# Tuning a minibinder against a leucyl aminopeptidase domain

The surface covered by this 90-residue minibinder was a patch of helices and loops on a bacterial peptidase M17 leucyl aminopeptidase N-terminal domain-containing protein. It offered a tryptophan, a tyrosine and a proline among charged and polar neighbours. Every structure and binding effect here, however plausible, was computed rather than measured.

Target sequence: MNVSTHELGLGGLDSLREVDALCLFVAEDDRPLPGIAGYVDWRLCGALSRVLQSGFFVGSRDDSLLLPSDGGFTVPRVFVLGLGRRGGMDAAALGEALASAGQVLARAKVDAVALEIPGQGALDDSARLSAFQERFLPAFKGKKVAVLADKEFARRLPSRKG

Starting binder: MKERVEAFLKDFPDFADEGLVLISLLKKAPEYPKVQKLRQGTNSQARQYFGDSPEALDELYKVLEDQYDNNPSPKIESQAESLLKFIEAQ

The predicted pose of the binder on its target:
């Protein structure tokens, strides 16, 4: 597995190299958008927030949206996957969201993806990591995965030399 | 209202970071249309929490400016300078 770790923030977003797509996970009840979804939305001048406000996409489970970056940063595509409600999320729901994202990205022929592993605040870091390893990474076997994470979570990720 | 805004920024540190970068951009290059669009993006994100409240938005900017002035951050300035270069290149 080719997994790299990047700072969860504007610096990490701008450090991404050779990444085809960002994959964001959006819950119905997270407002304002937290984490990398918030940073990306801001760099797009609130474009995702305006879509959410319109009701076209609200983060419902299994819903998805594709946005172009439109020059807001170097990664050309932004995939947005709905998580449903963060309140009451369990490991099974997280796993289904991650598996669905992997399938969507694979069918779109994404070879290098960046993401923040979802579930922060709802599930502990061990459960988030396990779901990612079991339900997302198989779709990216032999491909590049850049994880945006805080330092505490990053220590749990397998380190690979670049 | 001030206390409510301060609690919000503490609860949403990613938003607070963006806000501080925006304050720096507004001081450096307010004339760039993209900087004004980023401000509108910040306002849109804030409305998701506070609703359509001019009072809350005004207080938000006062608190952000105070935090910017009183807590100098090389990281925030580096991020603002990098983003400004990106904006200028477009």
């Amino acid at each position: 597995m080719n997994v790299s770790t990047h700072e969860l923030g504007l610096g990490g977003l701008d450090s991404l190299r050779e990444v085809d797509a960002l994959c964001l996970f959006v819950a119905e009840d997270d407002r304002p958008l937290p984490g990398i979804a918030g940073y990306v939305d801001w760099r797009l001048c609130g474009a995702l927030s305006r879509v959410l406000q319109s009701g076209f996409f609200v983060g419902s489970r299994d819903d998805s949206l594709l946005l172009p970056s439109d020059g807001g940063f170097t990664v050309p595509r932004v995939f947005v996957l709905g998580l449903g409600r963060r309140g009451g999320m369990d490991a099974a729901a997280l796993g289904e969201a991650l598996a669905s994202a992997g399938q969507v990205l694979a069918r779109a022929k994404v070879d290098a993806v960046a993401l923040e592993i979802p579930g922060q605040g709802a599930l502990d870091d061990s459960a988030r990591l396990s779901a990612f390893q079991e339900r997302f990474l198989p779709a990216f076997k032999g491909k590049k995965v850049a994880v945006l994470a805080d330092k505490e979570f990053a220590r749990r990720l397998p380190s690979r030399k670049g | 209202m001030k206390e409510r805004v301060e609690a919000f920024l503490k609860d949403f540190p990613d938003f607070a970071d963006e806000g501080l970068v925006l304050i720096s951009l507004l001081k450096k290059a307010p004339e760039y249309p993209k900087v004004q669009k980023l401000r509108q993006g910040t306002n849109s994100q804030a409305r998701q929490y506070f609703g359509d409240s001019p009072e809350a938005l005004d207080e938000l900017y006062k608190v952000l400016e105070d935090q910017y002035d009183n807590n100098p951050s090389p990281k925030i300035e580096s991020q603002a300078e990098s983003l400004l270069k990106f904006i200028e290149a477009q």

In the starting model, the binder's second, third and fifth helices gathered around target W42, while binder F8, F12 and Y49 met target P32. Each trial made one swap in the parent sequence, meaning the best design up to that point.

## Target W42 and the P32 loop

Trial 1 swapped T to Y at position 42, where the binder's third-helix threonine hydrogen-bonded to target W42. The variant was dropped, with far worse predicted binding. Tyrosine lay against W42 without the hydrogen bond, and binder Q48 lost its packing with target R31. The large ring probably could not place its hydroxyl where threonine had.

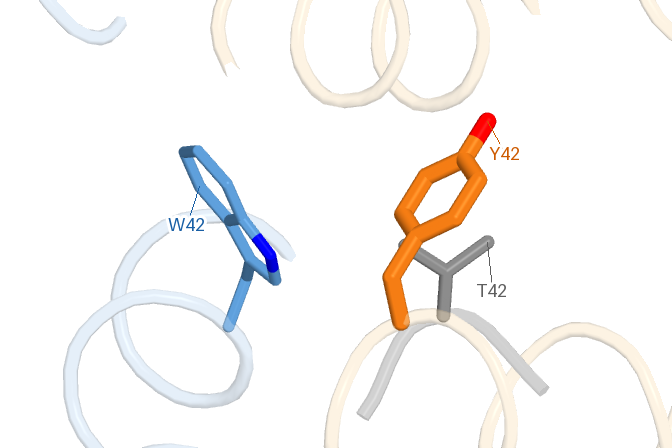
T to Y at position 42 beside target W42, with the old side chain gray, the new one orange and the target blue. Each close-up shows one of several predicted models, with close polar atoms joined by dashes; the discussion ignores those that don't recur across predictions.

Trial 2 swapped F to Y at position 12, a binder loop residue that rested on target P32. Introducing tyrosine lowered predicted binding sharply. No reliable bound arrangement emerged, suggesting that even an added hydroxyl was hard to accommodate.

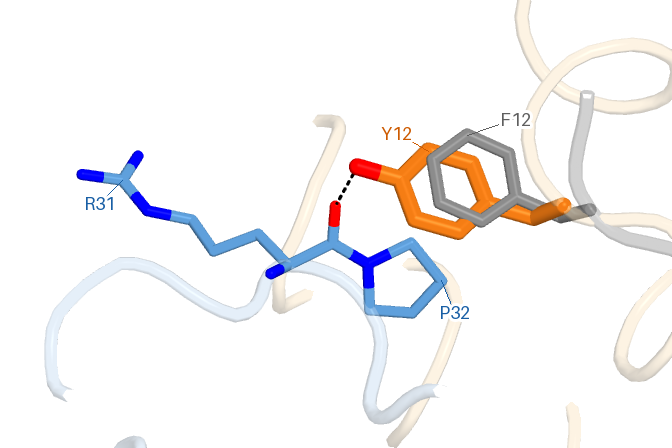
F to Y at position 12, with target R31 and P32.

Trial 3 swapped F to V at position 12, replacing the same ring on target P32. Put simply, the binder was predicted to stick far less tightly. Its placement became uncertain. Valine is nonpolar too, but probably lacked the reach and flat face that suit a proline ring.

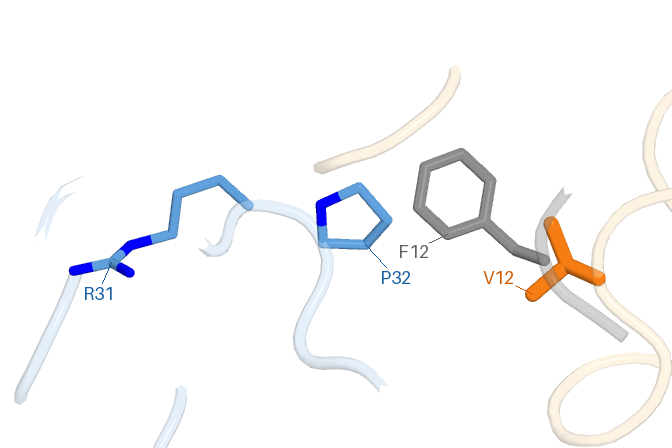
F to V at position 12, with target R31 and P32.

Trial 4 swapped L to P at position 25, where the binder's second helix only grazed target W42. This was likely a much poorer binder than the parent sequence. The complex could not be modelled convincingly. Proline lacks the backbone NH that a helix needs, so local distortion probably mattered more than the faint contact.

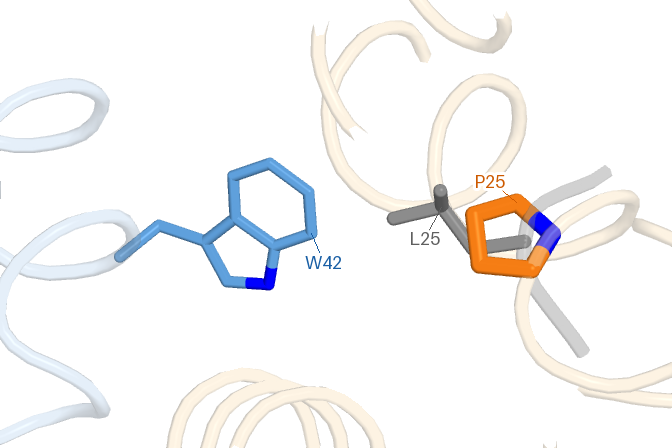
L to P at position 25 near target W42, with the variant laid onto the parent's pose.

Trial 5 swapped Y to W at position 49, a third-helix ring leaning on target P32. The swap left the predicted hold looser. Tryptophan still met P32, and binder K34 gained a hydrogen bond to the backbone of target R43, but binder L22 and Q48 lost their packing with target W42 and R31, respectively. The extra bulk may have shifted the binder.

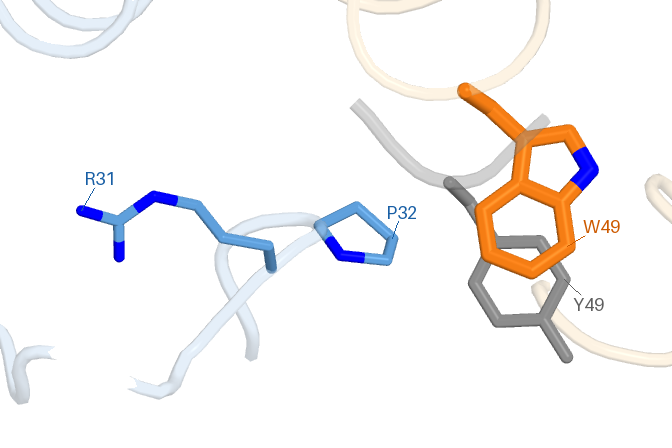
Y to W at position 49, with target R31 and P32.

## The third helix and the target's glycine loop

Trial 6 swapped K to V at position 37, where the binder's lysine lay along target C45. The variant was set aside, as it was expected to bind far worse. No dependable complex was found. Lysine's long carbon stem can supply packing, whereas valine is short and less comfortable in a helix, and either difference could have mattered.

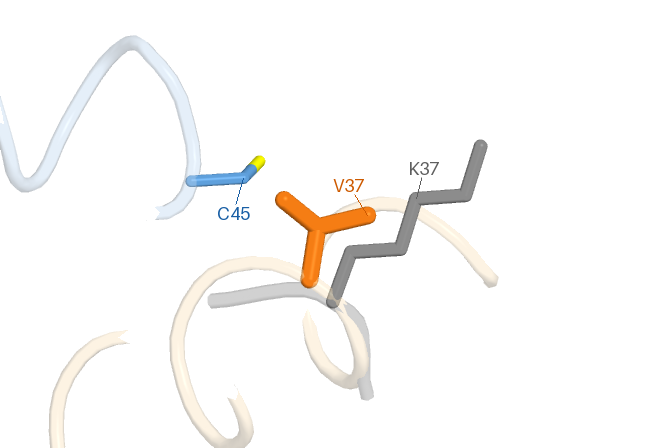
K to V at position 37 near target C45, with the variant laid onto the parent's pose.

Trial 7 swapped Q to A at position 48, where the binder's glutamine touched target R31 and S49 and hydrogen-bonded to the latter. Introducing alanine reduced predicted binding. It only brushed target R31 and Q53, although binder K34 gained a hydrogen bond to the backbone of target R43. A methyl group was probably too small to fill the site.

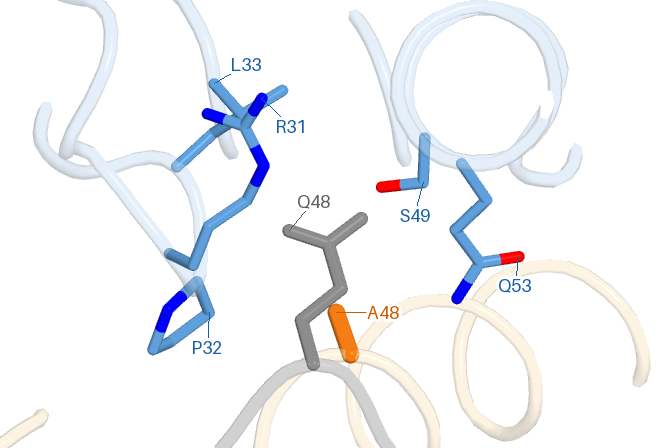
Q to A at position 48, with target R31, P32, L33, S49 and Q53.

Trial 8 swapped F to L at position 86, a fifth-helix ring that covered target G71, G72 and F73. In short, the model had this binder sticking much less tightly. It could not be positioned with confidence. Glycines leave their backbone exposed, a surface that plausibly suited a flat ring better than branched leucine.

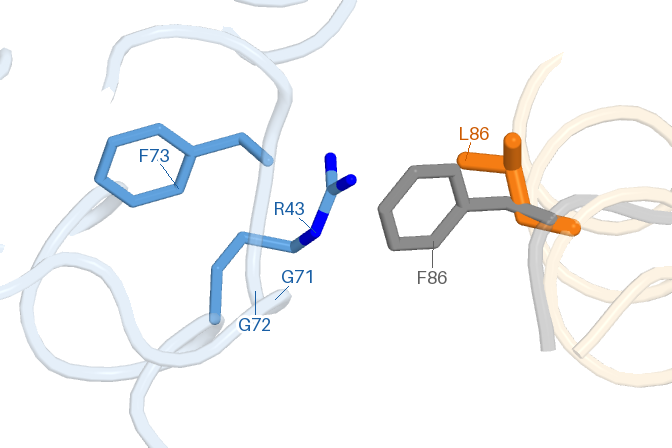
F to L at position 86 near target R43, G71, G72 and F73, with the variant laid onto the parent's pose.

Trial 9 swapped G to A at position 41, where the binder's third helix skimmed target W42, C45 and G46. The result was likely a poorer binder than the parent sequence. Alanine met C45, but binder F8 and L22 lost their packing with target P32 and W42, respectively, and binder Q45 lost its hydrogen bond to the backbone of target G38. The methyl may have acted as a wedge.

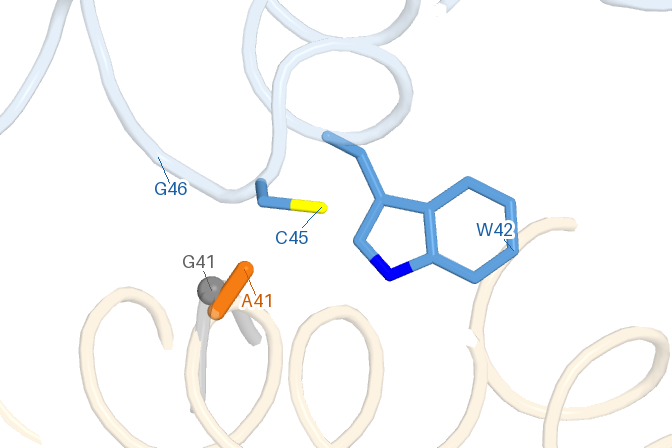
G to A at position 41, with target W42, C45 and G46.

## The first helix, its loop and the target's L10 edge

Trial 10 swapped F to Q at position 12, returning to the binder's ring on target P32. This left the computed hold far looser. No trustworthy binding mode appeared, and a flexible polar amide was presumably a poor substitute for a nonpolar ring.

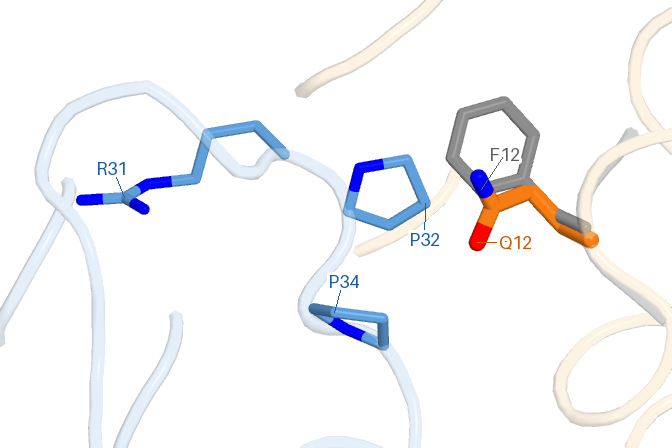
F to Q at position 12 near target R31, P32 and P34, with the variant laid onto the parent's pose.

Trial 11 swapped Q to M at position 79, where the binder's fifth helix lightly touched target L10 and G11. The variant was discarded for worse predicted binding. Methionine settled against L10, but binder L22 came away from target W42. The new peripheral contact apparently did not repay the central loss.

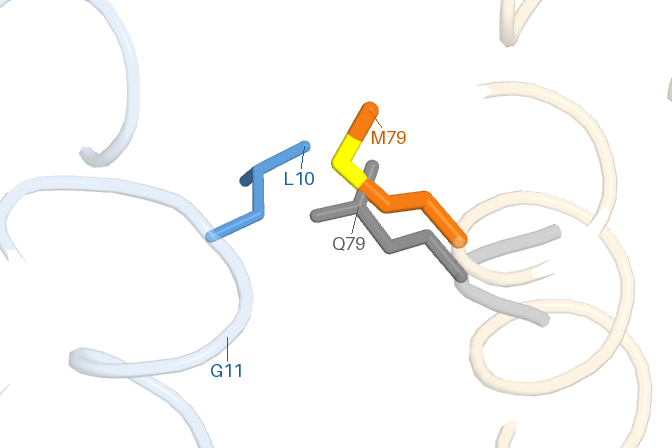
Q to M at position 79, with target L10 and G11.

Trial 12 swapped F to W at position 8, a first-helix ring in contact with target P32. Introducing tryptophan cut predicted binding steeply. It made no lasting target contact, and binder D14 lost its hydrogen bond to the backbone of target G35. Binder L22 and Q48 also lost packing with target W42 and R31, respectively. As at position 49, a larger ring seemed to unsettle the interface.

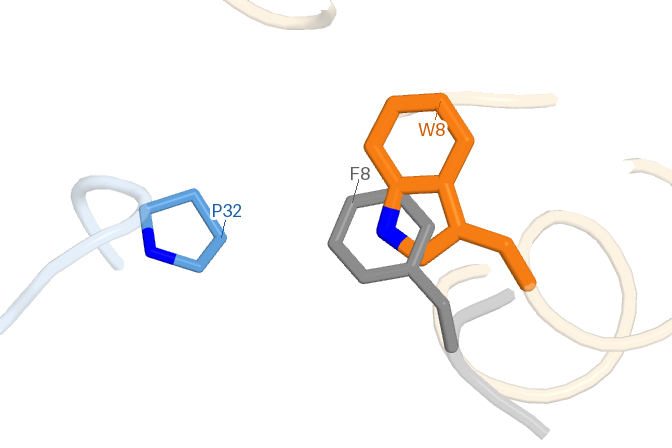
F to W at position 8, with target P32.

Trial 13 swapped R to E at position 4, a first-helix residue with no persistent target contact. Put simply, the binder was predicted to stick more tightly, and this became the parent sequence. Glutamate made no stable contact either, so the interface did not explain the gain. Negative charge near the start of a helix often stabilizes it, which may have helped.

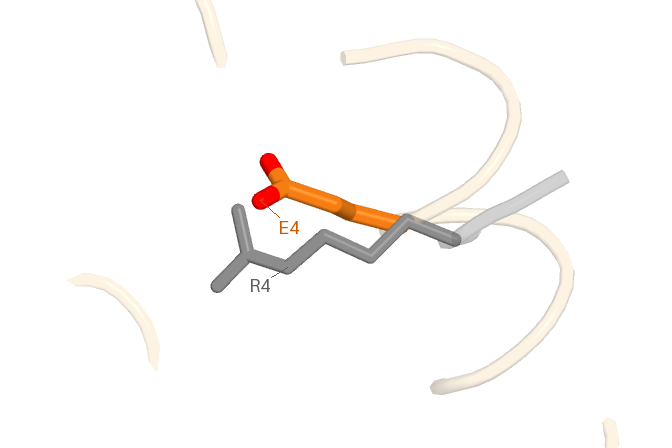
R to E at position 4, with no target residue close enough to be drawn.

Trial 14 swapped F to H at position 12, where the new parent sequence still held phenylalanine against target P32. This was likely a far poorer binder than its parent. The bound arrangement was again uncertain. Histidine is aromatic but smaller and more polar, and together the swaps here suggested a need for both phenylalanine's shape and its nonpolar character.

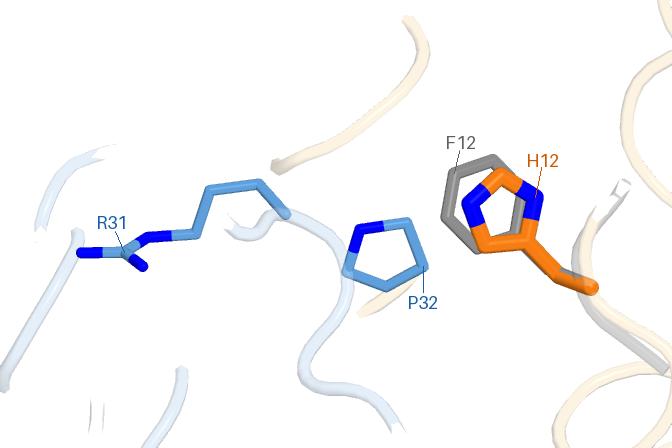
F to H at position 12 near target R31 and P32, with the variant laid onto the parent's pose.

## Around target S49 and Y39

Trial 15 swapped Q to L at position 48. In the current parent sequence, the glutamine lay against target R31 and hydrogen-bonded to it and to the backbone of target S49. The swap left the predicted hold tighter and was carried forward. Leucine gave up those bonds but nestled among target R31, P32, S49, L52 and Q53. Together with the alanine result, this suggested that filling the site mattered more than hydrogen bonding.

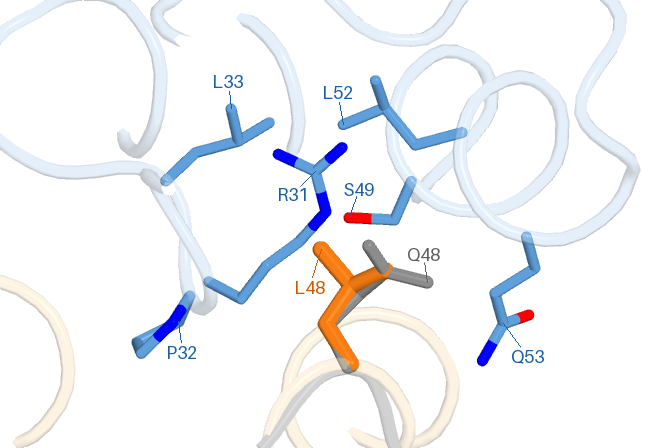
Q to L at position 48, with target R31, P32, L33, S49, L52 and Q53.

Trial 16 swapped E to T at position 18, where the binder's second-helix glutamate touched target Y39 and W42 and hydrogen-bonded to the Y39 backbone. The variant was kept, with better predicted binding. Threonine lost that bond but still met both rings, while binder D17 gained packing and a hydrogen bond with Y39. A shorter, uncharged side chain may have let its neighbour approach.

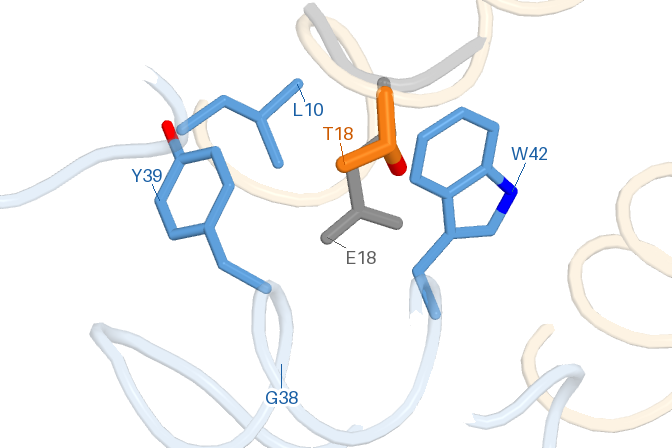
E to T at position 18, with target L10, G38, Y39 and W42.

## The whole interface

The best design combined R to E at position 4, Q to L at position 48 and E to T at position 18. It was predicted to bind far better than the starting binder, with a confidently modelled interface.

Final binder: MKEEVEAFLKDFPDFADTGLVLISLLKKAPEYPKVQKLRQGTNSQARLYFGDSPEALDELYKVLEDQYDNNPSPKIESQAESLLKFIEAQ

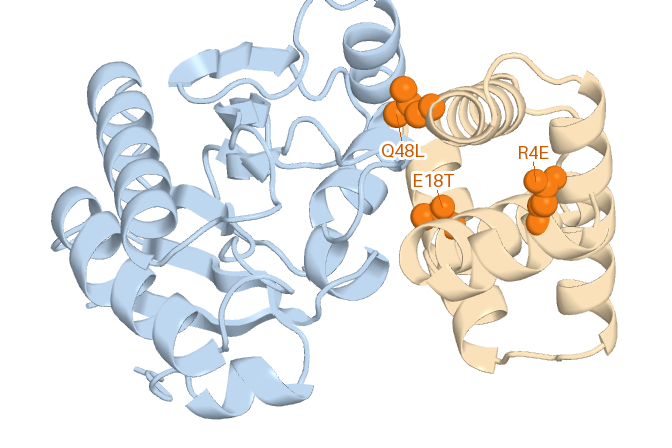
The final complex, with the target pale blue, the binder pale orange and the side chains that differ from the start as orange spheres.

## What this target wants from a binder

The predictions favored a close fit around target W42, which was lined by binder T18, V21, L22, L25, L38, Q45 and L83 and hydrogen-bonded to binder T42. Around target P32, they favored binder F8, F12 and Y49, with a nonpolar side chain of leucine's size at position 48. They also preferred a flat ring at position 86 over the glycine loop, and long K37 and tiny G41 beside target C45. Glutamate was favored over arginine at position 4, away from the interface.

Binder D14 and D17 bonded to target Y39, binder Q45 to target G38 and D41, and binder K75 formed a salt bridge with target E7, though none of these binder positions was varied.

The predictions argued against larger rings at positions 8 and 49, a bulky residue at 42, any tested replacement for F12, trimming positions 37, 48 or 86, and proline in the second helix. They also counted against adding a contact, as at positions 41 and 79, at the expense of packing around target W42.